# Designing a minibinder against a chromosome initiation inhibitor

The target is a chromosome initiation inhibitor from Gammaproteobacteria.

Target sequence: MADYLGRVDYLCVASPSFIKRYFSQGVNRETLMKAPAVAYDQHDKMHQKFVNQHFNIMRGNILKHTVRSSEAFVKLAVAGVAYCLIPKLQIQDELESGALIELTPNILLSHQIYWHHWQLESGVLSEVSDAIIGHARQFLPQ

Starting binder sequence: RTTVYLFLSTSPPLFDDDDDDDVVVVVVDVDDDDDDDFEIEIEGYNNPFLVLLARRFLRRFRRWRRRRR

All structures and outcomes here are computed predictions of the binding interface, not measurements.

## The first strand, loops and helix

Is predicted binding better after the binder mutations L8I and T10Q, or not? Not better; it is about unchanged. In the first strand, L8 lies against target I113 and W115, whereas isoleucine only grazes I113 and Y114. In the following loop, T10 rests on target H111, while glutamine just brushes Q112. The starting design remains the parent sequence.

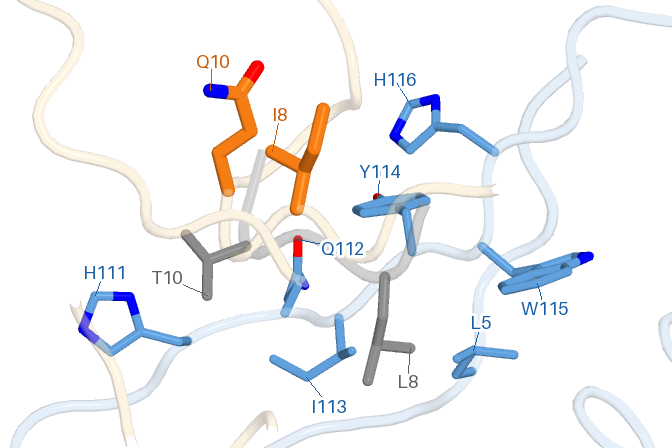
L8I and T10Q near target H111 to H116, with old side chains gray, new ones orange and target residues blue. Only one of the repeated predictions is pictured each time, with dashes for its possible hydrogen bonds; the text follows the consensus of the predictions, so the two can differ.

How do D19E and F57Y look for binding? Poor; predicted binding deteriorates. Loop residue D19 makes a backbone hydrogen bond with target K45, and helix residue F57 nestles among target I132, H135, A136 and F139. The variant cannot be placed reliably, so its contacts are unknown, and it is dropped.

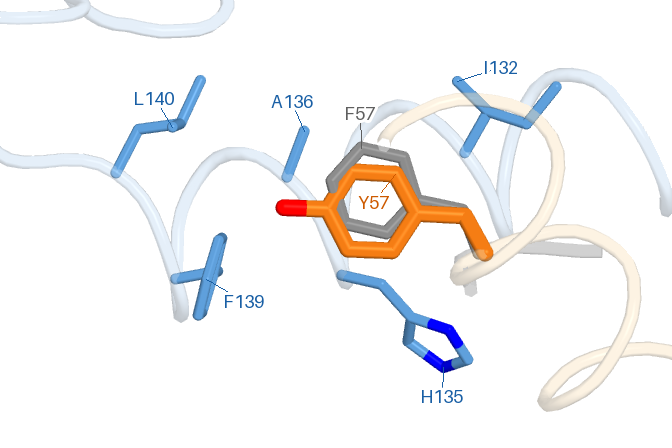
F57Y beside target I132, H135, A136 and F139.

Will R56F and F57Y let the binder engage the target more strongly? No, far less strongly, by prediction. R56 in the parent's helix leans on target F139, but the variant has no trustworthy placement and is discarded. F57Y recurs from the previous variant, suggesting that its hydroxyl suits this largely nonpolar patch badly, though it is never tested alone.

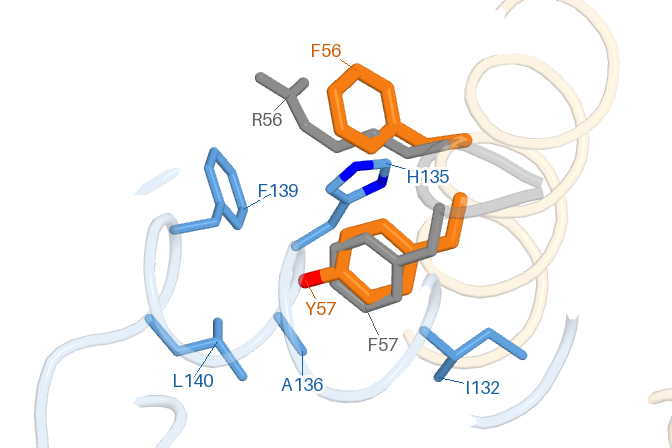
R56F and F57Y near target I132, H135, A136 and F139.

Would D19P and D35E tighten or loosen the modelled grip? Neither, likely. Proline gives up the hydrogen bond to target K45, and loop position 35 only skims target G123 and V124 with either acid. The bond to K45 seems dispensable, and the parent sequence stays.

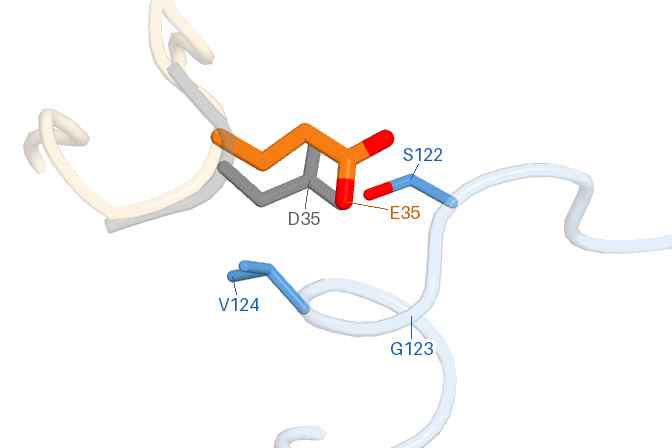
D35E beside target S122, G123 and V124.

Do L6F and L14P make this binder stickier? Yes, it is predicted to be stickier. In the first strand, phenylalanine keeps leucine's contacts with target W115 and H117 and also reaches E121 and S129. Loop position 14 makes no lasting contact before or after. Binder D35 and R60 gain hydrogen bonds to target V124 and Q138, respectively, while binder S9 loses its side-chain bond to target H116. The ring plausibly fills its site better, although proline could help by stiffening the loop. Both mutations enter the parent sequence.

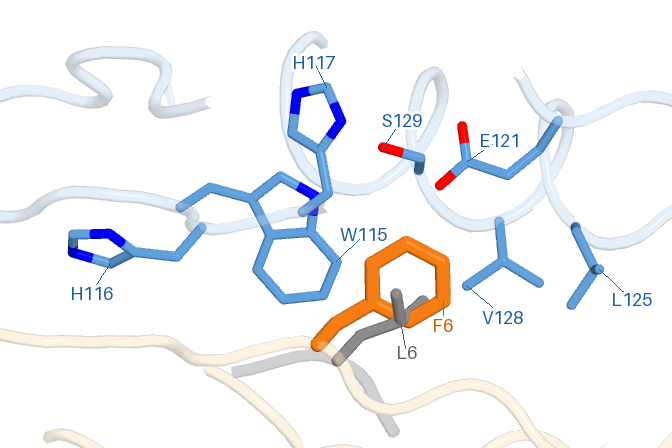
L6F among target W115, H117, E121 and S129.

## The V124 patch, strand edge and helix face

Is predicted binding better after F38L and R65Y, or not? Not; it is far worse. F38, in the third strand, covers target V124, whereas leucine only grazes V128. Helix residue R65 also touches V124 and forms a salt bridge with target E127, which neutral tyrosine cannot replace. Binder V30 and D35 lose interactions with V124 too, so this patch appears to loosen as a whole. Neither mutation is kept.

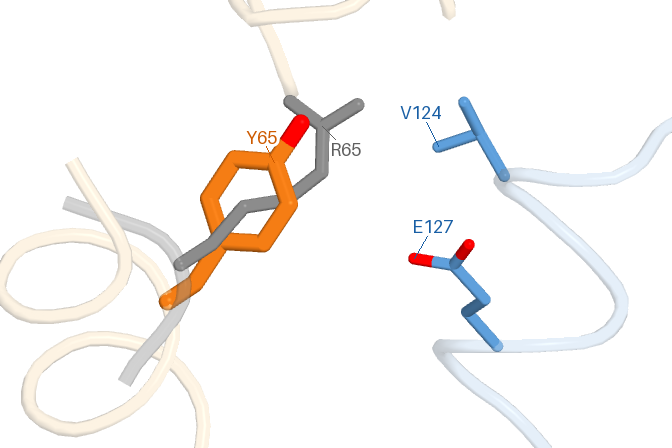
R65Y beside target V124 and E127.

How do F7W and L8K look for binding? Very poor; predicted binding falls sharply. Binder F7 pairs backbone to backbone with target H116, but W7 pairs with Y114 instead as the binder shifts. Lysine leaves leucine's site on target I113 and W115 for H111. A charge on that hydrophobic surface, the bulkier ring, or both may push the strand out of register. The parent sequence stands.

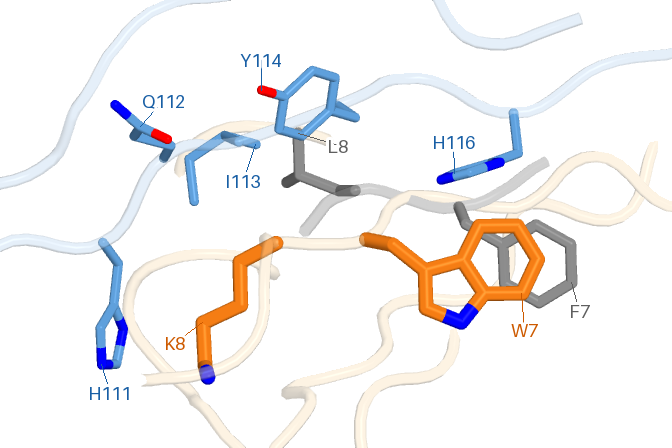
F7W and L8K near target H111, I113, Y114 and H116, with the old binder overlaid on the new pose.

Will L50I and R56I let the binder engage the target more strongly? No, less strongly in the model. L50 sits against target I113, which isoleucine scarcely reaches, while position 56 touches target F139 either way. Nearby, binder F49 and L53 lose target L89 and L140, respectively. Isoleucine's branching near the backbone may suit this helix poorly, and the variant is set aside.

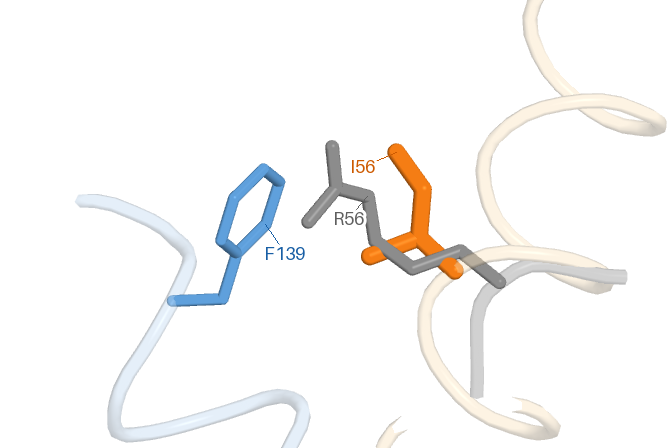
R56I beside target F139.

Would F7S and F61R tighten or loosen the modelled grip? Loosen it greatly. Serine removes the ring lying on target H116, and arginine puts a charge where helix residue F61 meets target E127, V128 and A131. With no dependable structure for the variant, lost aromatic packing is only a plausible explanation. Both mutations are dropped.

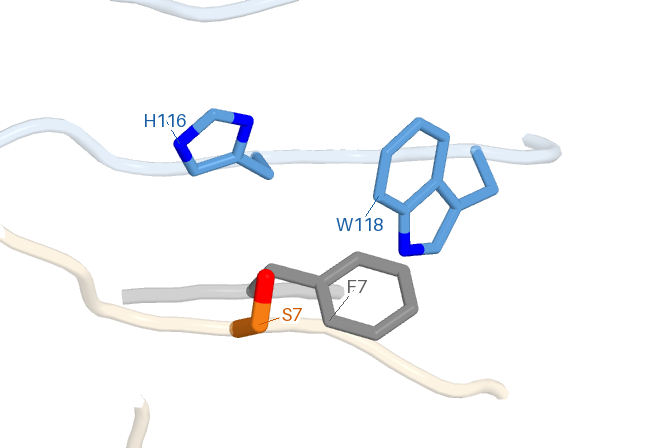
F7S near target H116 and W118.

Do F7Y and D21V make this binder stickier? Yes, stickier by prediction. Tyrosine preserves both the backbone pairing and the ring contact with target H116, and binder S9 regains its hydrogen bond to that histidine. Loop position 21 has no stable contact as either residue. These small differences do not reveal which mutation helps, and both join the parent sequence.

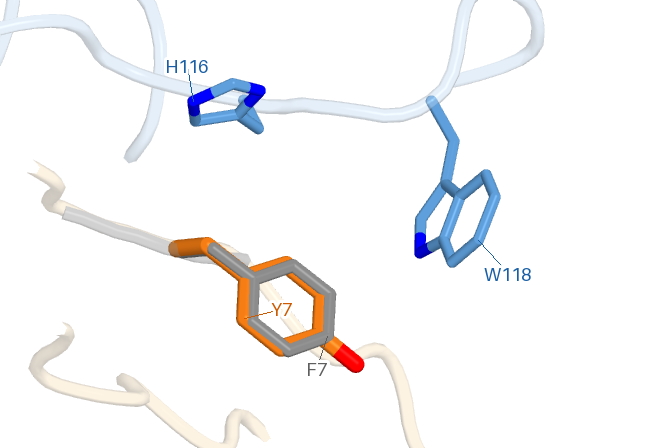
F7Y near target H116 and W118.

## The two ends of the helix

Is predicted binding better after D19P and F49Y, or not? Better, yes. Proline gives up the salt bridge that D19 forms with target K45 in this parent. Near the start of the helix, tyrosine keeps phenylalanine's contacts with target V8, P87 and Q90 but loses L89. The contacts do not explain the gain. Both mutations are carried forward.

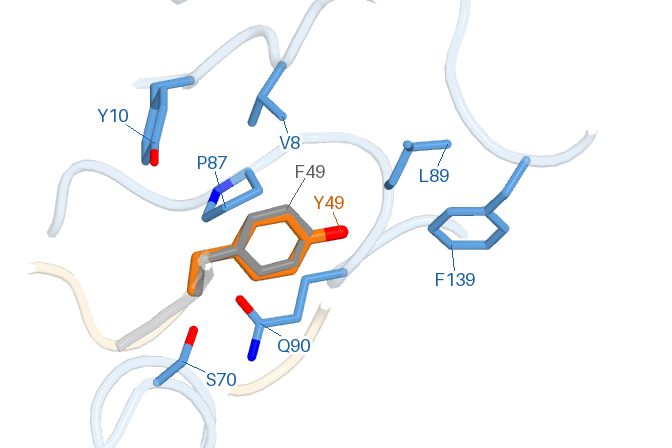
F49Y among target V8, P87, L89 and Q90.

How do Y49F and V51F look for binding? Unremarkable, with predicted binding about unchanged. Either ring at position 49 meets target V8, P87 and Q90, and helix position 51 makes no consistent contact, small or large. The tyrosine hydroxyl seems inessential. The parent sequence is retained.

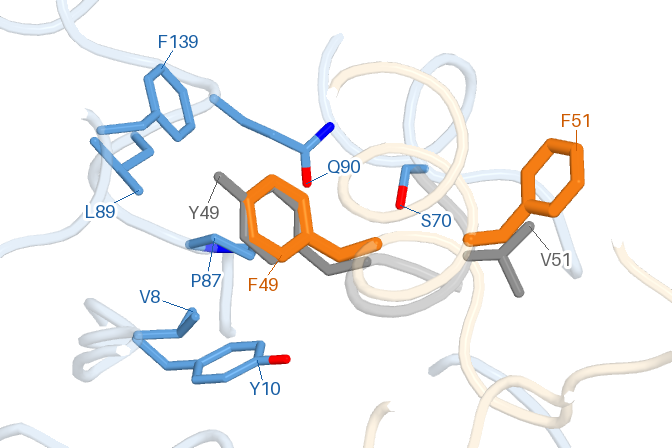
Y49F and V51F, with target V8, P87, L89 and Q90.

Will Y49F and W64E let the binder engage the target more strongly? No, about as strongly in the model. F49 adds a contact with target L89. Late in the helix, W64 rests on target E127, whereas glutamate only brushes H135. That tryptophan looks peripheral, unless the two effects cancel. Neither mutation is adopted.

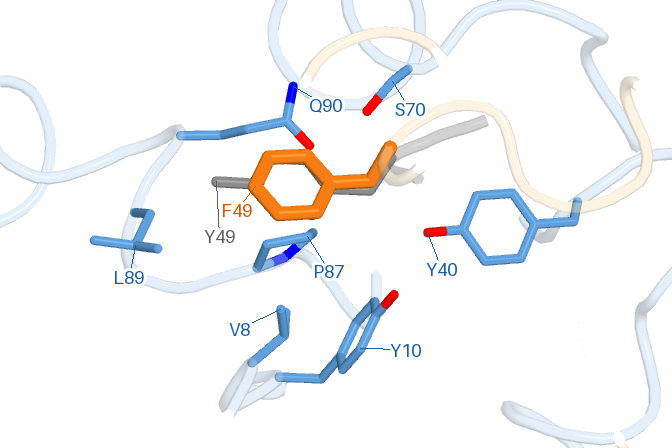
Y49F near target V8, P87, L89 and Q90.

Would Y49F and R65W tighten or loosen the modelled grip? Loosen it considerably. Position 49 keeps its contacts, but tryptophan hardly reaches target V124 or E127, and arginine's salt bridge disappears. Y49F is tolerated in the two preceding variants, so suspicion falls on R65W. Together with the R65Y variant, this suggests that target E127 needs a positive partner here. The parent sequence stays.

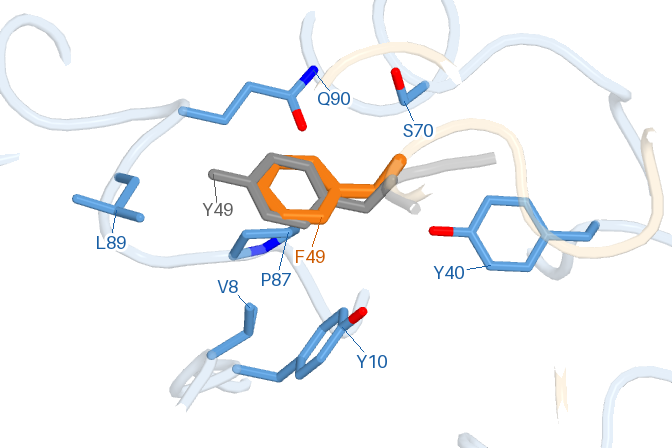
Y49F beside target V8, P87 and Q90.

## The W115 and L140 surfaces

Do F6W and S9L make this binder stickier? No, it is predicted to be much less sticky. Like F6, tryptophan contacts target W115, H117 and S129, but it trades L120 for L125 and V128. Leucine keeps the backbone pairing with target Y114 but lacks serine's hydroxyl for bonding to H116. Binder L8 also loses target W115, so the larger side chains may crowd the strand. The variant is discarded.

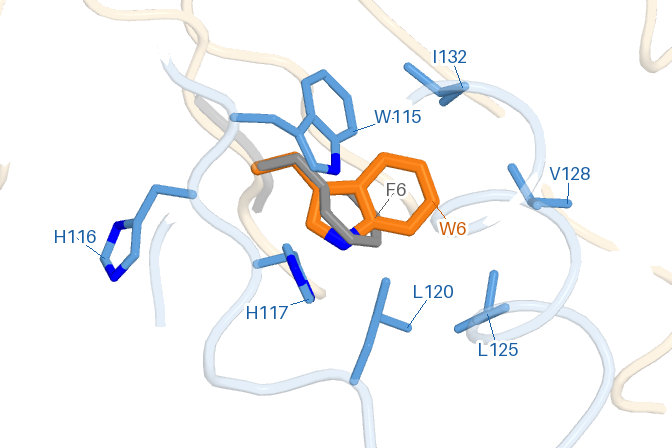
F6W among target W115, H117, L120, L125 and V128.

Is predicted binding better after F6A and F38M, or not? Not; it is much worse. Alanine still touches target W115 and H117 but no longer reaches L120 or S129. Methionine keeps F38's contact with target V124 and adds V128, yet binder D35 loses its hydrogen bond to V124. An underfilled site at position 6 is a plausible cause, though the other variant lacking F38 also fares badly. Neither mutation is kept.

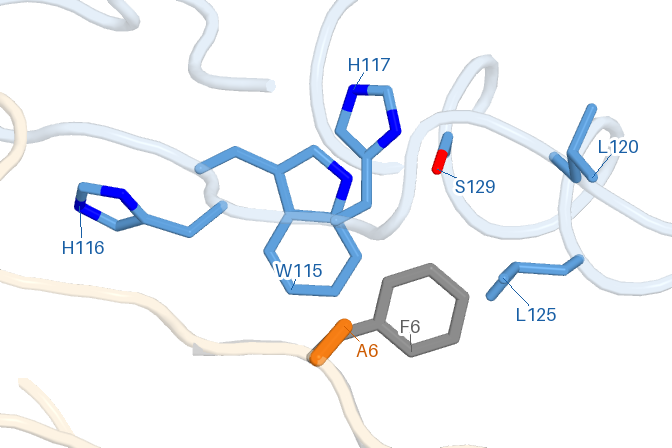
F6A near target W115, H117, L120 and S129.

How do P13A and L53F look for binding? Very poor; predicted binding drops steeply. Loop residue P13 touches target A2 and H116, while alanine only skims H116. In the helix, L53 fits against target F139 and L140, whereas phenylalanine keeps L140 but swaps F139 for V8 and L89. Binder V28 and D35 lose contacts around target G123 to L125, hinting that a looser loop or an oversized ring disturbs the wider fit. The parent sequence is unchanged.

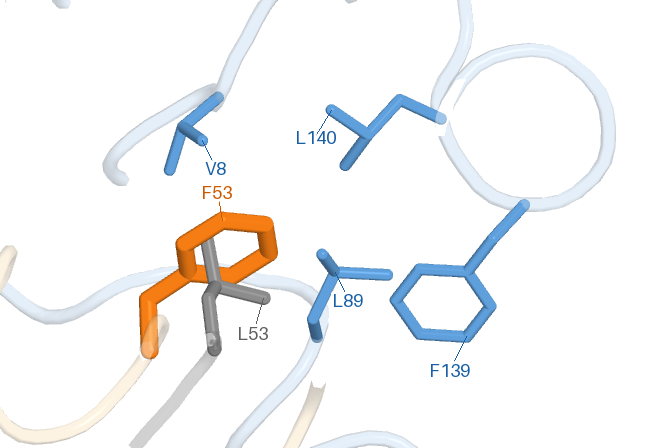
L53F among target V8, L89, F139 and L140.

## The whole interface

The best design carries L6F, F7Y, L14P, D19P, D21V and F49Y. Its interface is modelled with confidence, and it is predicted to bind far better than the starting design.

Final binder sequence: RTTVYFYLSTSPPPFDDDPDVDVVVVVVDVDDDDDDDFEIEIEGYNNPYLVLLARRFLRRFRRWRRRRR

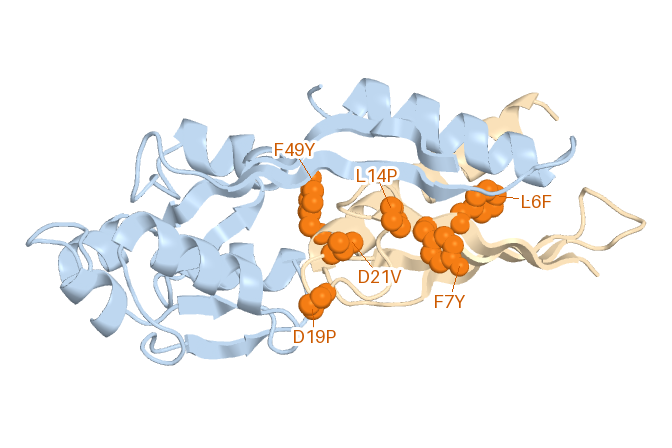
The final complex, with the target pale blue, the binder pale orange and side chains that differ from the start as orange spheres.

Because the mutations come in pairs, preferences at single positions are inferences. The predictions favor a binder strand that pairs through positions 7 and 9 with the backbone of target H116 and Y114. Along it, they favor phenylalanine at 6 against target W115 and H117, tyrosine or phenylalanine at 7, an aliphatic residue at 8 and serine at 9, followed by a loop that retains P13.

On the binder's helix, they favor either phenylalanine or tyrosine at 49, leucines at 50 and 53, and phenylalanines at 57 and 61 against the target helix spanning V128 to F139. Binder F38 covers target V124, and binder R65 supplies the positive charge for target E127. Binder positions 10, 19, 35, 51 and 64 appear more forgiving.

The predictions argue against charges at binder positions 8 and 61, a hydroxyl at 57, alanine at 6, serine at 7, tryptophan at 6 or 7, a ring at 53, and trading the salt bridge at 65 for aromatic bulk.